# Mutating a nanobody against a Desulfitobacteriaceae bacteriocin

The target is a bacteriocin from Desulfitobacteriaceae: MKIRVSKKKTALLTLAMCSLLAFPAASYAETILVHASKSGAGYFISNWMEYKQASYSGSTEKLEYGFNTFLIHEDIAYAYSDGSRHAAKIVNGSGEHYGPWKWANEWSDLEVRHSGNTVNYYSVDWY

The starting nanobody, numbered sequentially along its chain, is: QVQLVESGGGLVQPGGSLRLSCAASGRLNFEKQRVALAWFRQAPGQGLEAVATIYSGGSNIYYADSVKGRFTISRDNSKNTLYLQMNSLRAEDTAVYYCAAEVIRPDFDPYWGQGTLVTVSS

Predicted starting complex, target first:
């Protein structure tokens, strides 16, 4: 099973799953470009959006993240980079979720059904 | 200035089908903005019920239990239009159907259409 392999990756990622192929696998090291977190049920009652920015290796990395209650409760992450490949990632009570992989100067948009009382929001890259 | 205009409502027999459209105009742009879109309905003498929601890019879709398997929500961002395909219609689907949009960034700005009547009757 092969998901994605880079010899420049340095972290272990255990993938379990899903039929689509994939299995455990040479793991990628993913690089966290930006990270934000909310913990506590009170953050998942009414809608909100927040913004975080960081510099990584000369690039500007932007993360818009939030919670939407319009019809169903959703966790939101939108990731942008002006210089790197990137994807939005959310870890919530139902596990890890990834947005589409994007080149620089494009947004990776991720919206997933909310679960749990702790949500982690990321922009990530793979070497 | 934003307008949402519903169309496609009418009288239909039980078991029939209708397709609703909601055209957005003004500064609302489904291609350039992150917009959550939804259909709501209100039957005579009842409260507003959420029918279906479709979020940015079409990847997250919700249906009320009462319409699952019969209704399909979709969006065409290039035409700035939201759709609701309603199949296997029942008398209980009789309602005014409202299009709703919520611009997610920078604040959650809601917009509503004026509604289109769907009557399901023999």
């Amino acid at each position: 099973m092969k998901i994605r392999v880079s010899k420049k990756k340095t972290a272990l990622l255990t993938l379990a799953m899903c039929s689509l192929l994939a299995f455990p696998a040479a793991s990628y090291a993913e690089t966290i470009l930006v990270h934000a977190s909310k913990s506590g049920a009170g953050y998942f009652i009414s809608n909100w959006m927040e913004y975080k920015q960081a510099s990584y290796s000369g690039s500007t990395e932007k993360l818009e993240y939030g919670f939407n209650t319009f019809l169903i409760h959703e966790d939101i992450a939108y990731a942008y980079s002006d210089g790197s490949r990137h994807a939005a990632k959310i870890v919530n009570g139902s596990g890890e979720h990834y947005g589409p992989w994007k080149w620089a100067n494009e947004w990776s948009d991720l919206e997933v059904r909310h679960s749990g009382n702790t949500v982690n929001y990321y922009s990530v890259d793979w070497y | 200035q934003v307008q949402l205009v519903e169309s496609g409502g009418g009288l239909v027999q039980p078991g029939g089908s209708l397709r609703l459209s909601c055209a957005a105009s003004g500064r609302l742009n489904f291609e350039k903005q992150r917009v959550a879109l939804a259909w709501f309905r209100q039957a005579p003498g009842q409260g507003l019920e959420a029918v279906a929601t479709i979020y940015s890019g079409g990847s997250n879709i919700y249906y009320a239990d009462s319409v699952k398997g019969r209704f399909t929500i979709s969006r065409d961002n290039s035409k700035n239009t939201l759709y609701l395909q309603m199949n296997s219609l029942r008398a209980e689907d009789t309602a005014v159907y409202y299009c709703a949009a919520e611009v997610i960034r920078p604040d959650f700005d809601p917009y509503w259409g004026q509604g289109t009547l769907v009557t399901v009757s023999s």

Every structure and change in binding described here is computed, not measured.

## 1. L37->K

The nanobody's L37, in CDR1, has no stable contact with the target. Lysine here is expected to leave affinity unchanged, so the starting design remains the incumbent. K37 also makes no stable contact, which probably explains the indifference, although nearby contacts rearrange.

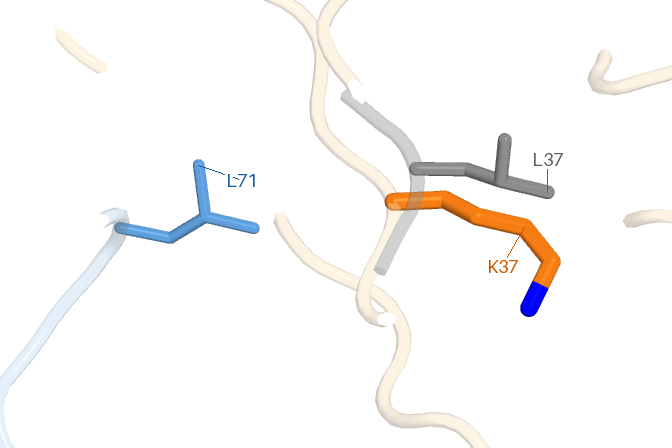
L37->K near target L71, with the old side chain gray, the new one orange and the target blue. The close-ups each come from a single predicted structure, whose polar contacts are dashed; the description keeps to bonds found in a majority of the models.

## 2. R34->T, R105->K, F108->T

In CDR1, R34 forms salt bridges with target E64 and D109 and rests against Y78 and W107. In CDR3, R105 also pairs with target E64, while F108 lies against target N47, W48, M49 and N68. Together the mutations are expected to reduce affinity, and the incumbent stays. The mutant cannot be placed reliably. Shrinking two well-connected side chains plausibly hurts, but their effects cannot be separated.

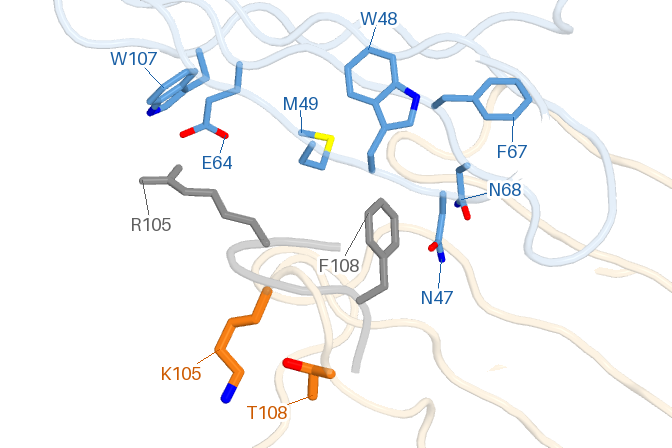
F108->T and R105->K overlaid on the incumbent's pose, near target N47, W48, M49, E64 and N68.

## 3. E102->K

E102 in CDR3 leans on target F70. Reversing its charge is expected to reduce affinity, so the mutation is dropped. No trustworthy pose shows why, though lysine's length or positive charge may suit this spot poorly.

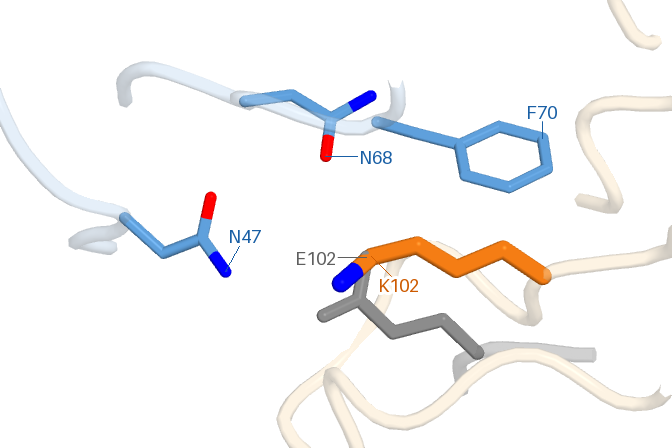
E102->K beside target N47, N68 and F70.

## 4. A36->W, N60->K

A36 in CDR1 grazes target F70, and N60 in CDR2 hydrogen-bonds to the backbone of target E111. Reduced affinity is expected, and the pair is set aside. The binding geometry is uncertain: tryptophan may crowd the interface, or lysine may forfeit the backbone bond.

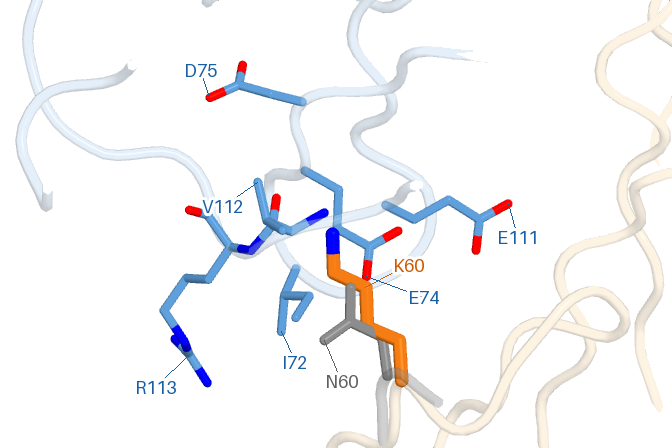
N60->K overlaid on the incumbent's pose, near target I72, E74, E111 and R113.

## 5. Y55->D, F108->L

Y55 in CDR2 sits against target E74 and E111, and F108 covers the target patch around W48. Affinity is expected to hold steady, leaving the incumbent in place.

The pose shifts, however. L108 meets target F70, and D55 bonds to the backbone of target E111, close to that residue's like charge. The nanobody's S59 gains a bond to the backbone of target Y98, while its A50 and T53 leave target L71. Gains and losses may cancel.

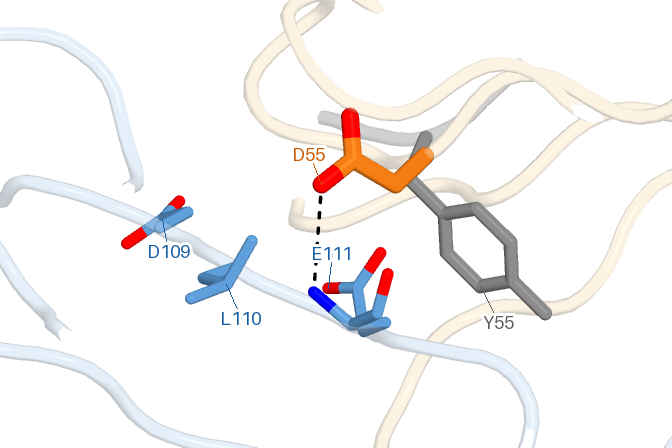
Y55->D near target D109, L110 and E111, with the incumbent overlaid on the new pose.

## 6. A100->Y, R105->Q, F108->I

All three lie in CDR3, where A100 touches target F70, R105 pairs with target E64, and F108 covers the target's W48 patch. This combination is expected to reduce affinity and is not kept. Without a dependable pose, crowding by tyrosine and loss of the phenylalanine ring are only possible explanations.

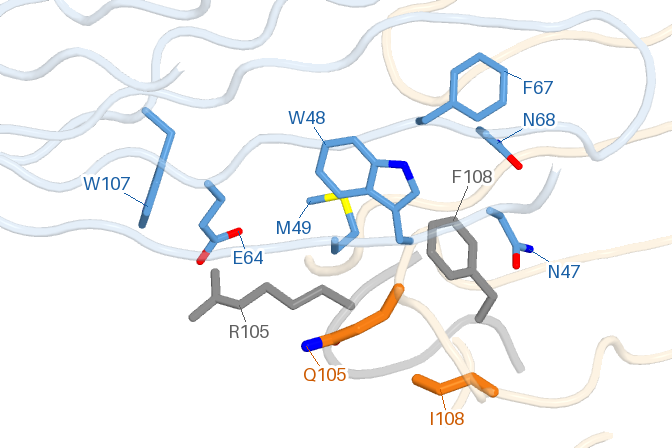
F108->I and R105->Q overlaid on the incumbent's pose, near target W48, M49, E64 and N68.

## 7. R34->F, N60->F

R34 bridges target E64 and D109, and N60 bonds to the target backbone at E111. The two phenylalanines are expected to reduce affinity, so the incumbent stands. Their contacts are unresolved, but phenylalanine's side chain offers neither a charge nor a conventional hydrogen bond, a likely handicap on this acidic surface.

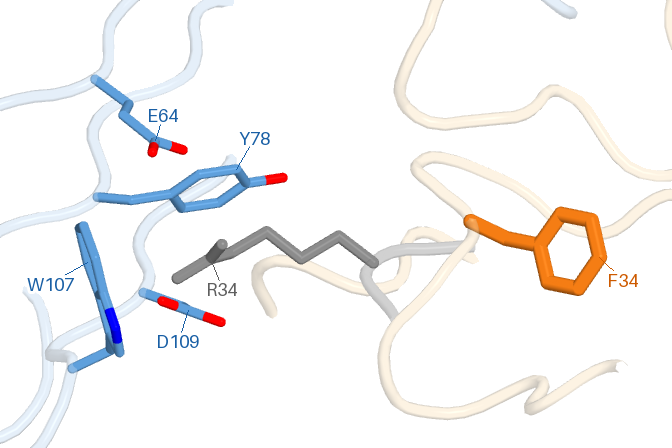
R34->F overlaid on the incumbent's pose, among target E64, Y78, W107 and D109.

## 8. G57->T, R105->N

G57 in CDR2 makes no lasting target contact, whereas R105 has its salt bridge to target E64. The pair is expected to enhance affinity, and this mutant becomes the incumbent.

T57 now rests against target D109, while N105 only brushes target M49. Threonine may supply packing that glycine cannot, though neither mutation is tested alone. The salt bridge from position 105 appears dispensable in this setting.

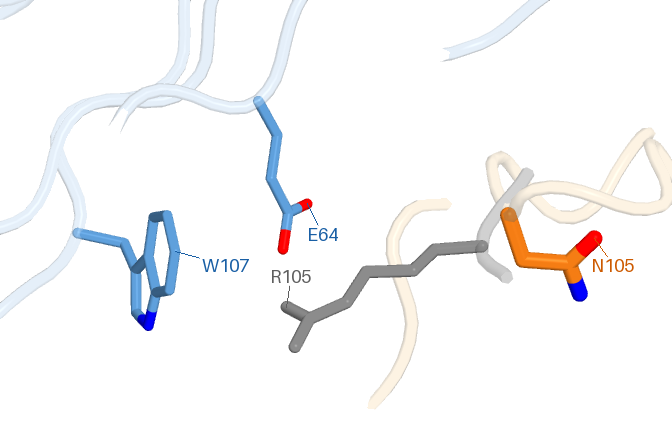
R105->N with target E64 and W107.

## 9. A36->L, F108->N

In the incumbent, A36 just reaches target L71, and F108 still lies against target N47, W48, M49 and N68. These mutations are expected to reduce affinity sharply, and both are discarded. No reliable complex emerges. A small polar side chain may cover the patch poorly, and leucine may be too large for position 36.

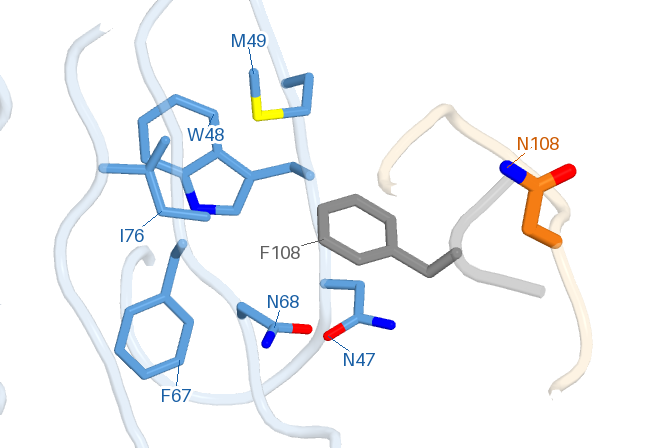
F108->N with target N47, W48, M49, F67, N68 and I76.

## 10. A36->S, E102->N

A36 skims target L71, while E102 hydrogen-bonds to target N68 and touches F70. No appreciable change in affinity is expected, so the incumbent is retained. S36 has no persistent contact, N102 preserves both of glutamate's interactions, and N105 gains a bond to target E64. Position 102 seems able to work without a negative charge.

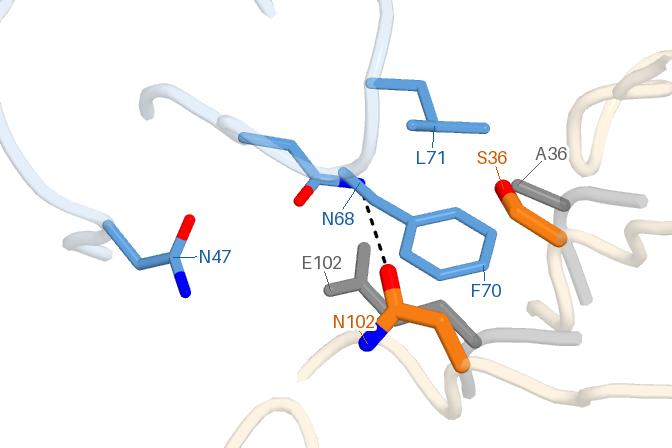
E102->N and A36->S near target N47, N68, F70 and L71.

## 11. Y55->S

The ring of Y55 lies against target I72, E74 and E111. Serine is expected to enhance affinity greatly, making this the new incumbent.

S55 hydrogen-bonds to target E111, and neighbouring T57 gains a bond to the same residue. The nanobody's A50 and T53 also pick up contacts with target L71 and I72, respectively, although a few contacts elsewhere disappear. This single mutation earns the credit, probably because removing the ring lets CDR2 settle against the target strand.

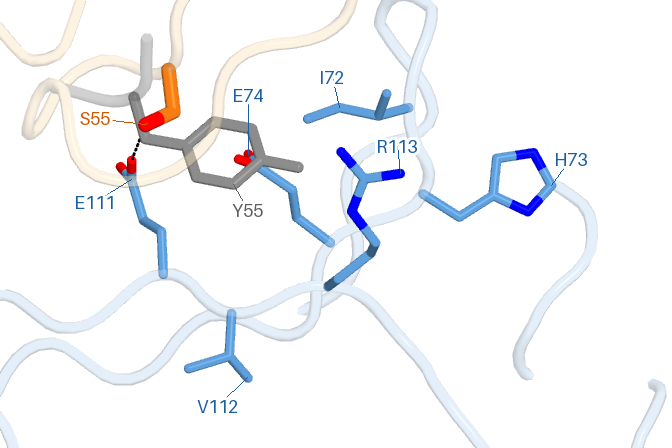
Y55->S among target I72, E74, E111 and R113.

## 12. R34->Y, S55->A, A100->T

R34 pairs with target E64 and D109, S55 bonds to target E111, and A100 lightly contacts target F70. A large reduction in affinity is expected, and the incumbent stays. The pose is too uncertain to interpret. Losing arginine's charge, losing serine's hydroxyl and adding bulk at position 100 could each contribute.

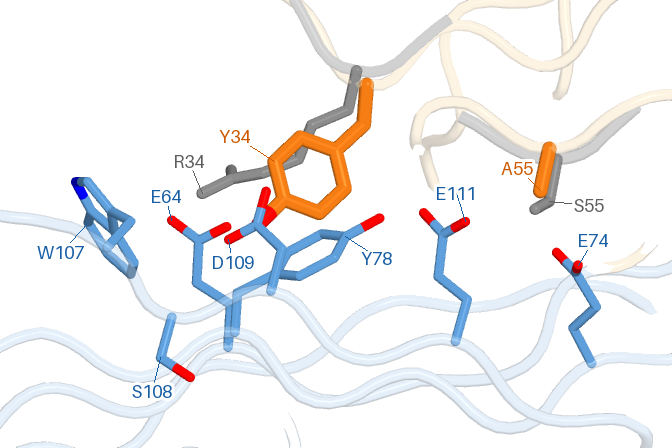
R34->Y and S55->A overlaid on the incumbent's pose, near target E64, Y78, D109 and E111.

## 13. T57->N, A100->F

T57 nestles against target D109 and E111, bonding to the latter through both backbone and side chain. A100 grazes target F70. Replacing both is expected to reduce affinity severely, so neither mutation is kept.

N57 scarcely reaches the two acids, F100 presses on target F70, and the nanobody's I61 loses its backbone bond to target R113. The added ring may displace the nanobody, or it may simply fail to offset the loosening of CDR2.

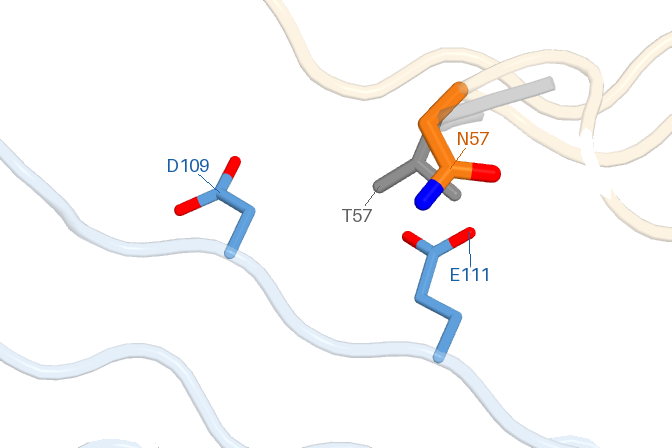
T57->N beside target D109 and E111.

## 14. S59->T, E102->N

S59 in CDR2 bonds to the backbone of target E111, and E102 engages target N68 and F70. The mutations are expected to reduce affinity and are left behind.

N102 keeps both contacts, but T59 hardly meets target E111, and the nanobody's T57 loses a bond there too. Since E102->N is tolerated in mutant 10, threonine's extra methyl group is the likelier cause, although the backgrounds differ.

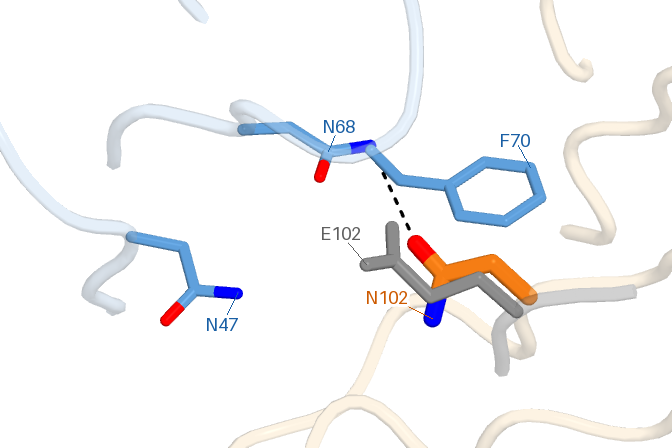
E102->N with target N47, N68 and F70.

## 15. V35->I, A36->S, T53->N

In CDR1, V35 has no stable target contact and A36 now rests on target F70. T53 in CDR2 touches target L71 and I72. Enhanced affinity is expected, and the triple mutant takes over as incumbent.

N53 retains that packing and adds a hydrogen bond to the backbone of target I72. Contacts at positions 35 and 36 are unchanged. The new bond is a plausible reason, but no mutant isolates it.

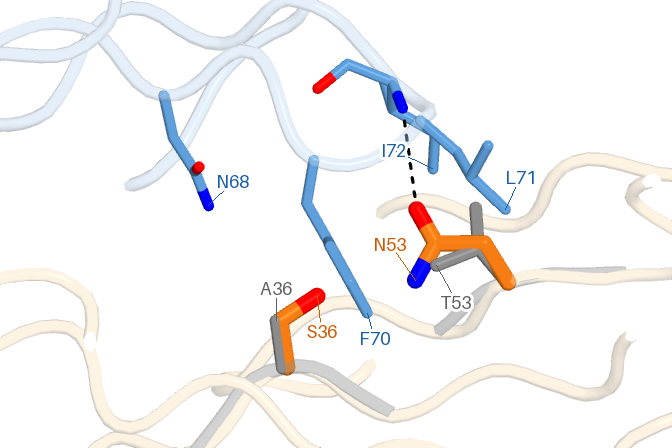
T53->N and A36->S near target N68, F70, L71 and I72.

## 16. S36->A, P110->V

S36 touches target F70, while P110 in CDR3 makes no sustained target contact. Restoring alanine and introducing valine is expected to enhance affinity, and both are carried forward.

A36 keeps the contact with target F70, and V110 joins it. The nanobody's I104 and P106 now reach target Y78 and M49, respectively, while its N105 loses a bond to target E64. Replacing proline may let CDR3 pack more fully, though alanine could also contribute.

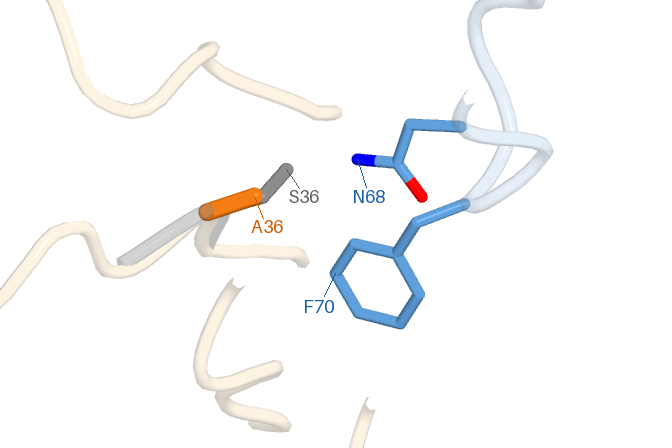
S36->A beside target N68 and F70.

## What this target wants from a binder

Mutant 16 is the best overall, with predicted affinity far above that of the start. It carries V35->I, T53->N, Y55->S, G57->T, R105->N and P110->V.

Its sequence is: QVQLVESGGGLVQPGGSLRLSCAASGRLNFEKQRIALAWFRQAPGQGLEAVANISSTGSNIYYADSVKGRFTISRDNSKNTLYLQMNSLRAEDTAVYYCAAEVINPDFDVYWGQGTLVTVSS

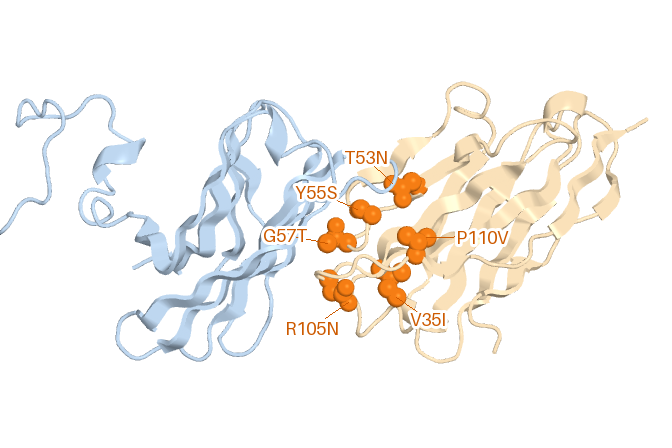
The final complex, with the target pale blue, the nanobody pale orange and side chains that differ from the start as orange spheres.

The predictions favor a largely nonpolar cradle for the target's F70, L71 and I72 loop, built from nanobody A36, A38, F40, A50, Y62 and V110, with N53 alongside. Along the target strand from D109 to R113, they favor compact polar CDR2 residues: S56, T57, S59 and N60 supply hydrogen bonds, as does the backbone of I61. Serine at position 55 may matter mainly for its small size, since its own bond is absent from the final model.

They also favor keeping the nanobody's positive R34 between target E64 and D109, its aromatic F108 on the target's W48 patch, and a hydrogen-bonding partner for target N68 at position 102.

Lysine at nanobody position 102 is disfavored. So, on the weaker evidence of combined mutations, are bulky residues at 36 or 100, polar residues at 108, and the replacements tried for R34, T57, S59 and N60.